The target is a bacterial DUF4440 domain-containing protein.

Target sequence: MSTTETSAKDEAAIKAVMTTFAEAWNAKDAEHLATLFAEDIDFVDVLGRWYKGRTEAKQGHAQALASFLSDNQMTITDTQIKFLTPDVAVAHTTWETTGQKSPDEVHRIENIGVWTAVTTRKENTWQITAFHNTGTVPLSD

Starting minibinder sequence: MIEKLKIKSDELLDDVDIEVEQAGKKYILKGSKIEVEKLKSGKYLLILYELFEHDDFLIKGSMPFILKSEEDVEAFIEWYIKYLKEGKFLEFV

The two are predicted to dock like this:
């Protein structure tokens, strides 16, 4: 199996996992989001809380998407992928979000960040096996 | 005005812990703090810190926000004060 050809198809599949993450987030669909997770995922959220397994990661997202993040909209701005093996890849994805609940109902709050996702292939399907999210601040010159 | 709101927000948890639950796990929100910095662009950096107790560990989480005006900073802090008074915490993932 050619690593170059496999890498191109697998790269597209991993990027689709990341864009599907944002689509499920925007739809507030924690069930759909959880299909992207390995059953034994380790998920560290932006505040440093560690969810162990798909069920906890789903519940944490369902809770947040129903509350603080209910008006939040996510856009993926870039995904960079490094294959460690044909079946294991590390993706770094930059994301941007807008929206949150405020007294004046104006979406004036923006968040930017990056996550690291370790993805693994099982039977031609890529899933997130480890995940770590952090917020960032863009600085201009 | 921002400083008064920031102090009001920072003091909400001085005498009270908030027990919260995320993903079936219990945390105790022990404290929160807001830092605000005006950037050269004229925008504002607001960093929200939350200190959680879970099991025998303390977890310090932080989340930066970029806001375009002083008015938006004030609105954020007023919103956060209301959020804490409702027994909620930053439910970001």
């Amino acid at each position: 199996m050619s690593t170059t050809e496999t890498s191109a198809k697998d790269e597209a599949a991993i990027k689709a996992v990341m864009t599907t993450f944002a689509e499920a987030w925007n739809a507030k669909d924690a069930e759909h989001l959880a299909t992207l997770f390995a059953e034994d995922i380790d998920f560290v959220d932006v505040l440093g809380r560690w969810y162990k397994g798909r069920t906890e990661a789903k519940q944490g997202h369902a809770q947040a998407l129903a509350s603080f993040l209910s008006d939040n909209q996510m856009t993926i701005t870039d995904t960079q992928i490094k294959f460690l093996t044909p079946d294991v890849a590390v993706a770094h994805t930059t994301w941007e979000t807008t929206g949150q609940k405020s007294p004046d109902e104006v979406h004036r709050i923006e968040n930017i960040g990056v996550w690291t996702a370790v993805t693994t292939r099982k039977e031609n399907t890529w899933q997130i096996t480890a995940f770590h999210n952090t917020g960032t601040v863009p600085l201009s010159d | 005005m921002i400083e008064k709101l920031k102090i009001k927000s920072d003091e909400l948890l001085d005498d009270v812990d908030i027990e919260v639950e995320q993903a079936g796990k219990k945390y105790i929100l022990k404290g929160s703090k807001i830092e605000v910095e005006k950037l050269k662009s004229g925008k504002y950096l607001l960093i929200l810190y939350e200190l959680f107790e879970h099991d025998d560990f303390l977890i310090k989480g932080s989340m930066p926000f970029i806001l375009k005006s002083e008015e938006d900073v004030e609105a954020f802090i007023e919103w956060y004060i209301k959020y804490l008074k409702e027994g909620k915490f930053l439910e970001f993932v």

All structures and outcomes below are computed predictions, and none has been tested by experiment.

## Trial 1

The starting binder receives K to V at position 60, G to L at position 61 and A to Q at position 75. Strand residues K60 and G61 graze target L47, and helical A75 grazes target P103 and D104. By the model, the variant is much less likely to bind. It has no reliable placement on the target. Such faint contacts do not explain this, although replacing glycine could crowd the strand.

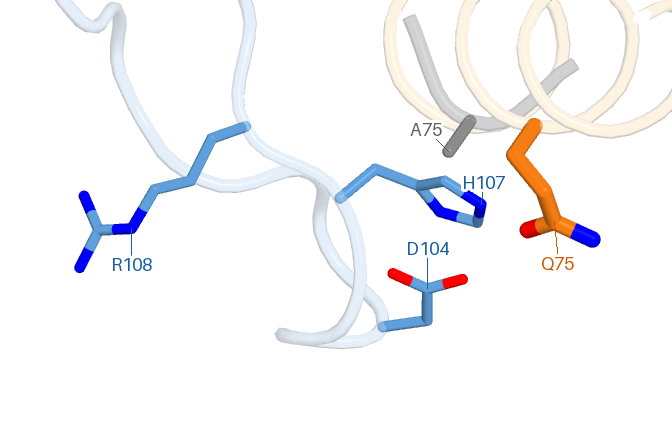
A to Q at position 75 with target D104, H107 and R108, showing the old side chain in gray, the new in orange and target residues in blue. Only one of the repeated predictions is pictured each time, with dashes for its possible hydrogen bonds; a bond that most other predictions lack is treated as absent in the text.

## Trial 2

The mutations are Y to F at position 27, L to F at position 90 and F to L at position 92. Y27 rests on target R49. In the binder's C-terminal loop, L90 touches target L47 and F68, and F92 touches target W25, V46, F68, L69 and N111. The model rates this variant less likely to bind. F27 keeps its contact, but F90 loses L47, and L92 trades W25 and N111 for L47. Binder V93 also loses its backbone hydrogen bond to target V46, suggesting a poorer fit for the loop.

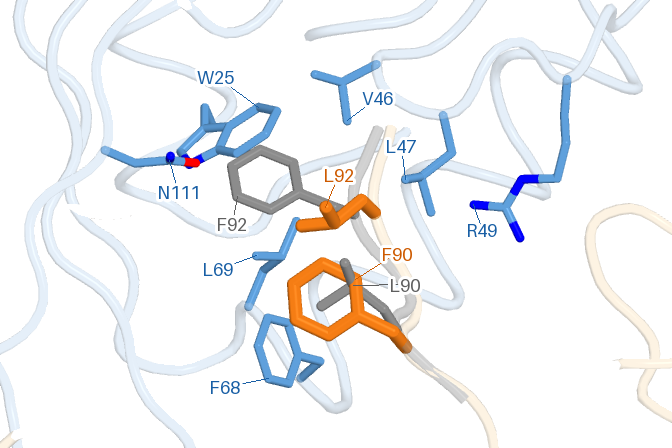
F to L at position 92 and L to F at position 90, with target W25, V46, L47, F68, L69 and N111.

## Trial 3

This trial pairs F to P at position 52 with L to I at position 90. F52 brushes target R49, and L90 lies against target L47 and F68. Binding becomes much less likely in the model. No dependable complex emerges. Proline lacks a backbone hydrogen-bond donor and may disrupt its strand, though isoleucine could also contribute.

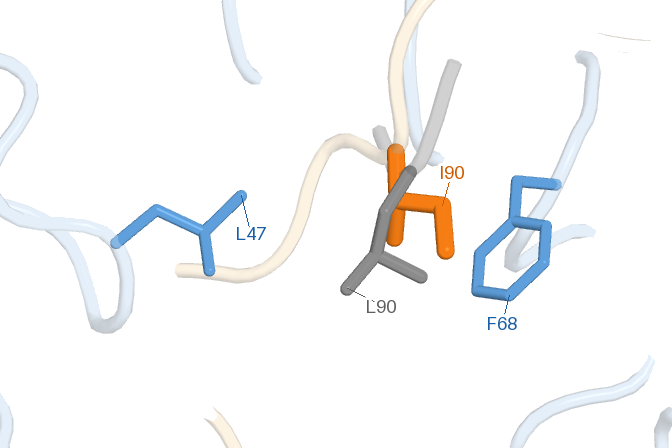
L to I at position 90, with target L47 and F68.

## Trial 4

The binder takes K to E at position 25, L to N at position 67 and W to I at position 79. K25 forms a salt bridge with target E56 and hydrogen-bonds to the backbone of target W50. L67 touches target I109, and W79 covers target F68 and P103. The result is much less likely to bind, by the model. Its position on the target is uncertain. Plausible causes are a negative charge facing E56 and reduced hydrophobic coverage.

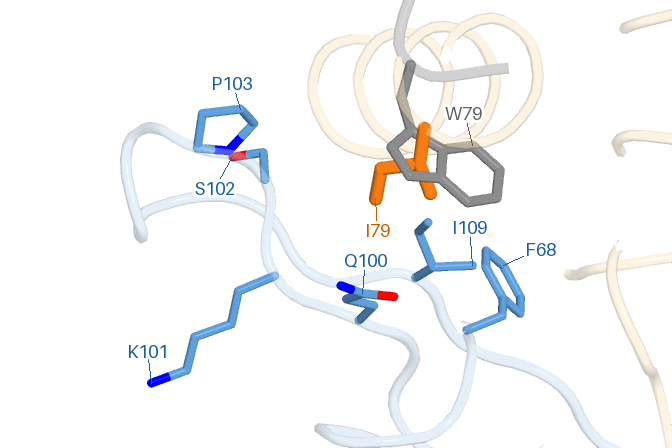
W to I at position 79, with target F68, P103 and I109.

## Trial 5

The mutations are Q to S at position 22, A to T at position 23 and F to Y at position 76. Q22 contacts target R49 and hydrogen-bonds to target Y51 and the G60 backbone. A23 nestles against target Y51, E56 and Q59, and F76 meets target I109. The model finds binding much less likely. It cannot place the variant with confidence. Serine may be too short to replace glutamine, and branched threonine may crowd alanine's site.

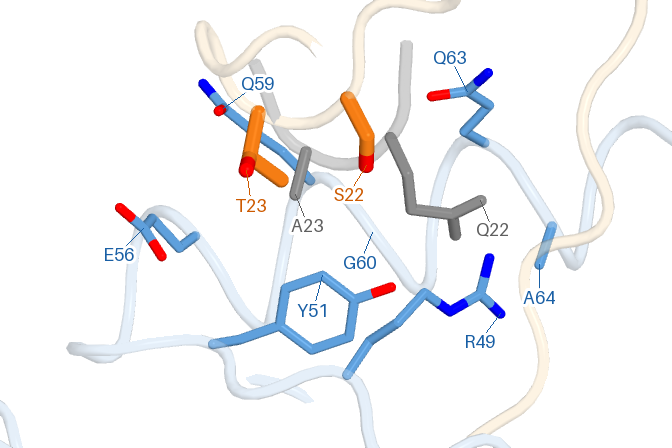
A to T at position 23 and Q to S at position 22, with target R49, Y51, E56, Q59 and G60.

## Trial 6

Here the mutations are M to E at position 63, F to K at position 89 and L to I at position 90. M63 sits on target V46 and N111, F89 skims target R49 and Q63, and L90 touches target L47 and F68. By the model, this binder is much less likely to bind. No reliable arrangement appears. Burying a charge against V46 is a possible cost, but isoleucine at 90 also recurs from trial 3.

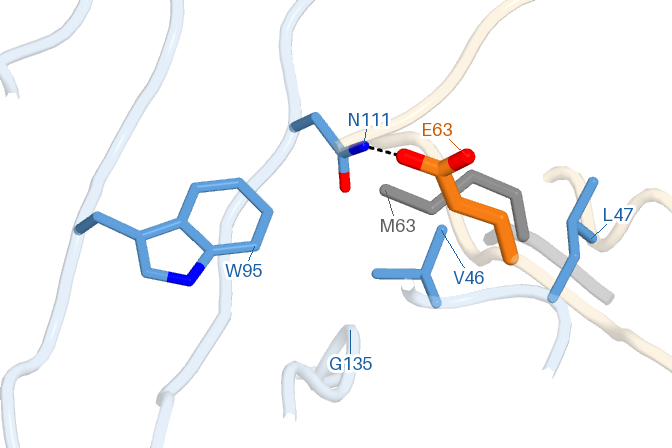
M to E at position 63, with target V46, L47 and N111.

## Trial 7

This trial combines Q to I at position 22, F to M at position 65 and D to A at position 72. Q22 hydrogen-bonds to target Y51 and G60, F65 contacts target F68, I109 and N111, and D72 forms a salt bridge with target R108. The variant is more likely to bind, by the model, and becomes the running best. I22 lies against R49 and Y51 without the hydrogen bonds, M65 keeps only I109, and A72 meets target H107. These mostly reduced contacts do not explain the gain.

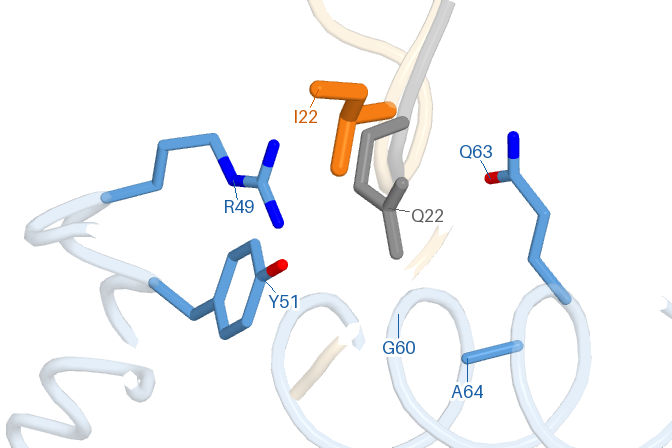
Q to I at position 22, with target R49, Y51 and G60.

## Trial 8

The running best receives F to L at position 76, W to V at position 79 and F to M at position 92. All three aromatic residues now touch target F68, with F76 also on target I109, W79 on P103, and F92 on V46 and L47. Predicted binding is much less likely. L76 makes no consistent contact, V79 keeps only P103, and M92 trades V46 for target L69. Dismantling the aromatic cluster around F68 is a likely cause.

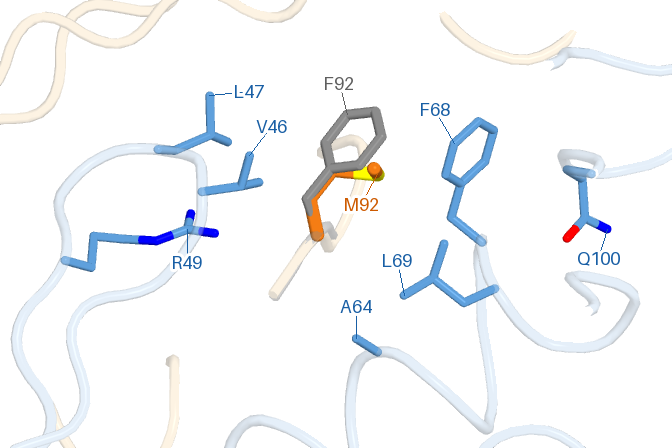
F to M at position 92, with target V46, L47, F68 and L69.

## Trial 9

The mutations are A to N at position 72 and F to D at position 92. A72 touches target H107, and F92 lies among target V46, L47 and F68. The model judges the variant much less likely to bind. Its placement is unresolved. Charged aspartate probably suits this hydrophobic patch poorly, although its effect is not isolated.

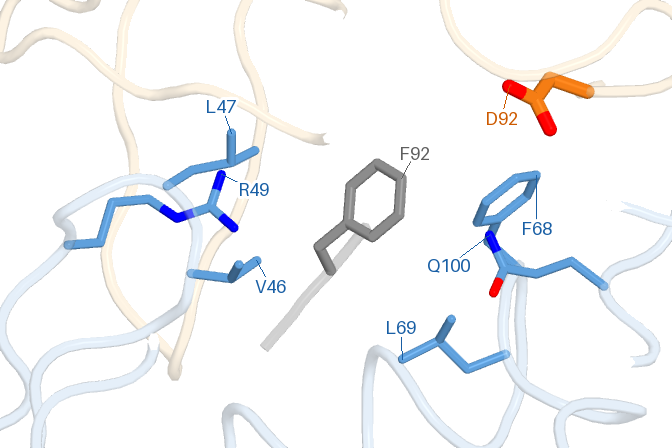
F to D at position 92, overlaid on the earlier design's pose, with target V46, L47, F68 and L69.

## Trial 10

This trial makes L to Y at position 90 and E to S at position 91. L90 touches target F68, while E91 hydrogen-bonds to target Q63 and S67 and rests on A64. The pair leaves the binder less likely to bind, by the model. Y90 retains F68, but S91 makes only glancing contacts, probably because it is too short for glutamate's hydrogen bonds.

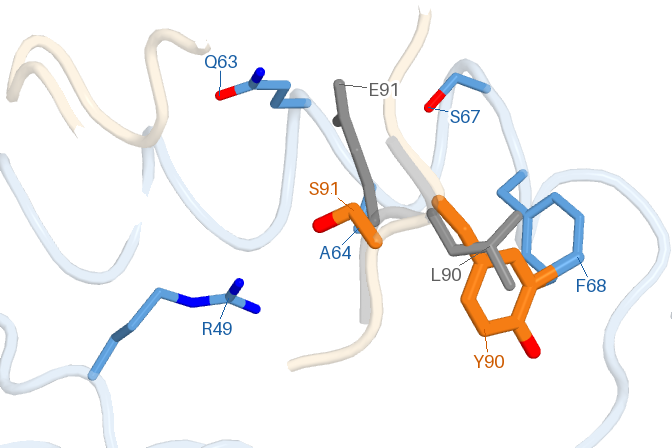
E to S at position 91 and L to Y at position 90, with target Q63, A64, S67 and F68.

## Trial 11

The mutations are E to Q at position 21, P to F at position 64 and M to F at position 65. The backbones of E21 and P64 hydrogen-bond to target Q63 and N111, respectively. P64 also covers target G135, T136 and V137, and M65 touches target I109. Binding is less likely in the model. Q21 and F64 preserve the contacts, and F65 regains target F68 and N111. Contacts therefore offer no explanation, though proline may help shape the strand.

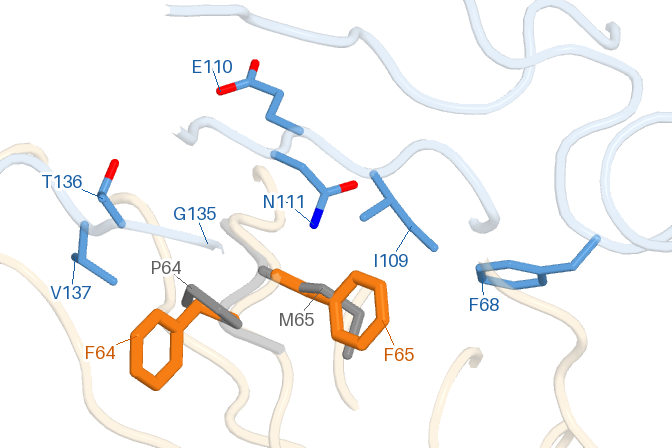
P to F at position 64 and M to F at position 65, with target F68, I109, N111, G135, T136 and V137.

## Trial 12

The binder takes L to F at position 67 and A to I at position 75. L67 contacts target I109, and A75 grazes target P103 and D104. The model rates the variant more likely to bind, making it the running best. F67 stays on I109, and I75 settles against D104. Larger nonpolar side chains may fill this edge of the interface better, but neither is tested alone.

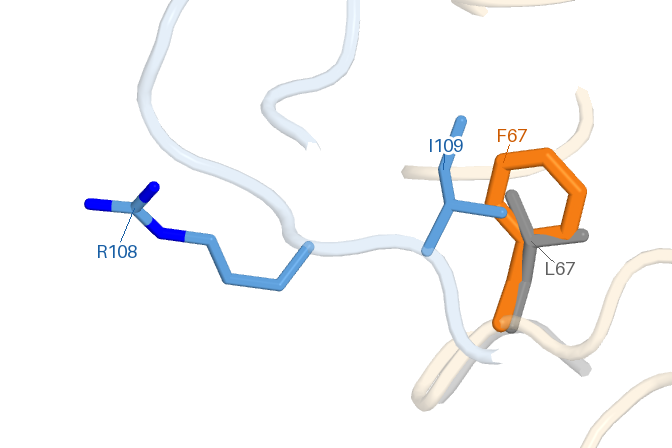
L to F at position 67, with target R108 and I109.

## Trial 13

The mutations are L to K at position 90 and E to M at position 91. L90 rests on target F68, and E91 hydrogen-bonds to target Q63 and S67. By the model, binding is much less likely. K90 has no lasting contact, and M91 only brushes target Q100. Binder F76 and W79 lose F68, and binder F92 loses target V46. Exchanging the loop's nonpolar and charged roles appears to unsettle neighboring contacts too.

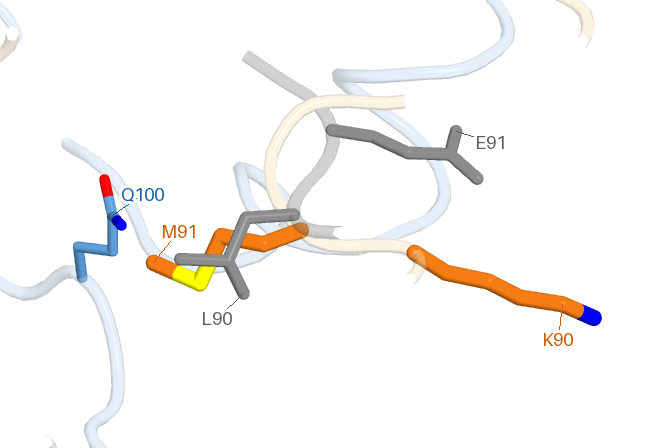
E to M at position 91 and L to K at position 90, with the old binder overlaid on the new pose beside target Q100.

## Trial 14

This trial introduces K to R at position 40, E to D at position 50 and P to I at position 64. K40 skims target L139, E50 skims target L47, and P64 covers target G135 through V137. The variant is much less likely to bind, by the model. R40 reaches target D141, D50 has no consistent contact, and I64 keeps proline's partners. These small shifts explain little. As in trial 11, proline's backbone constraint may matter.

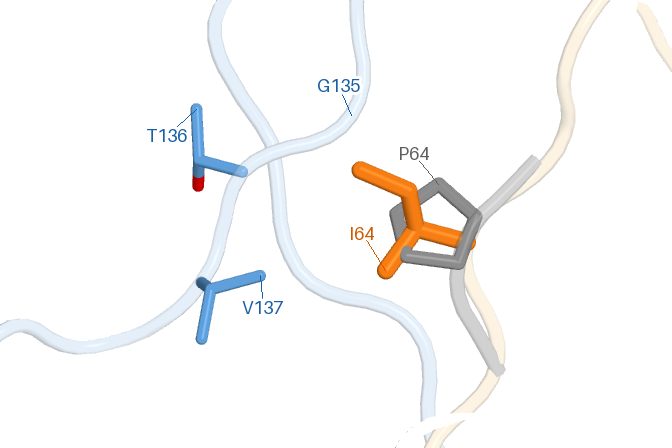
P to I at position 64, with target G135, T136 and V137.

## Trial 15

The mutations are A to L at position 23, L to I at position 39 and L to V at position 90. A23 fits against target Y51, E56 and Q59, L39 grazes target P138, and L90 touches target F68. The model makes binding much less likely. It finds no trustworthy placement. As with earlier substitutions, position 23 may lack room, or a β-branched residue may suit position 90 poorly.

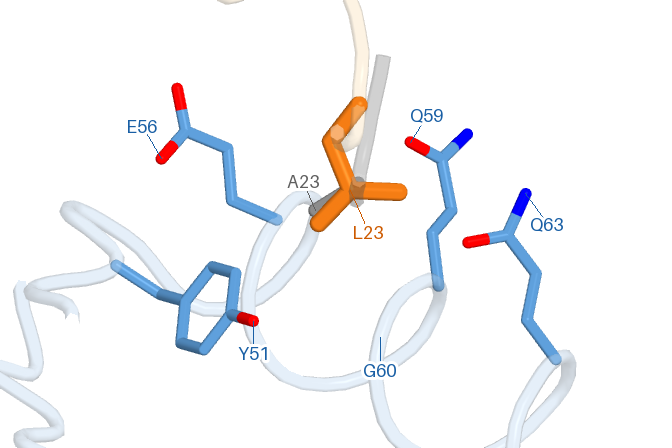
A to L at position 23, with target Y51, E56, Q59 and Q63.

## Trial 16

The binder receives E to R at position 37, I to A at position 75 and F to P at position 92. E37 has no regular target partner, I75 touches target D104, and F92 contacts target V46, L47 and F68. This combination is much less likely to bind in the model. R37 remains unengaged and A75 keeps D104, but P92 loses F68. Binder M63 also loses V46, suggesting looser packing across the hydrophobic patch.

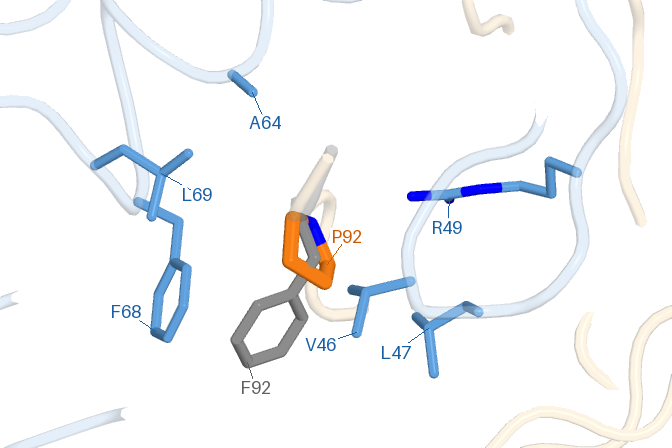
F to P at position 92, with target V46, L47, R49 and F68.

## Trial 17

The mutations are I to Q at position 22, L to V at position 45 and Y to R at position 83. I22 lies on target R49 and Y51, L45 touches target V137, and Y83 has no consistent target contact. By the model, the variant is more likely to bind, and it becomes the running best. Q22 restores the hydrogen bond to Y51, V45 keeps V137, and R83 stays unengaged. Binder F52 now rests on target L47, and binder M65 reaches target F68. The hydrogen bond and added packing may both help.

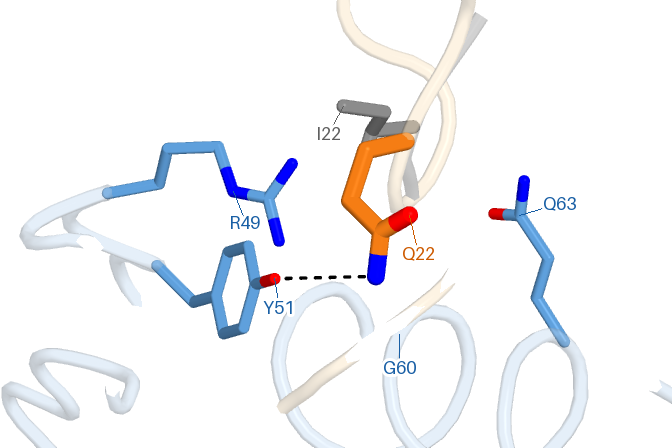
I to Q at position 22, with target R49, Y51, G60 and Q63.

## Final design and target preferences

The best design comes from trial 17. It differs from the start at V45, M65, F67, A72, I75 and R83. By the model, it is much more likely to bind than the start, and its interface is predicted with confidence.

Final sequence: MIEKLKIKSDELLDDVDIEVEQAGKKYILKGSKIEVEKLKSGKYVLILYELFEHDDFLIKGSMPMIFKSEEAVEIFIEWYIKRLKEGKFLEFV

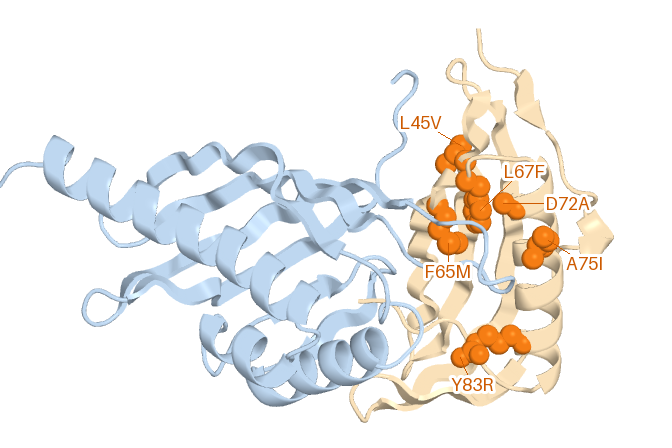
The final complex, with the target in pale blue, the binder in pale orange and side chains that differ from the start as orange spheres.

Every trial changes several residues, so preferences at single positions are inferences. The predictions favor hydrophobic coverage of target V46, L47, F68 and I109. Aromatic binder residues F76, W79 and F92 surround F68 together with L90 and M65, while M63 covers V46 and F67 covers I109. Binder P64 and I66 hold a strand against target N111 and E110 through backbone hydrogen bonds.

Around this core, the predictions favor long polar side chains: binder Q22 for target Y51, K25 for target E56, and E91 for target Q63 and S67. They also favor a small residue at binder position 23. They disfavor charges at binder positions 63, 90 and 92, smaller replacements for the aromatic cluster, and substitution of P64 or L90.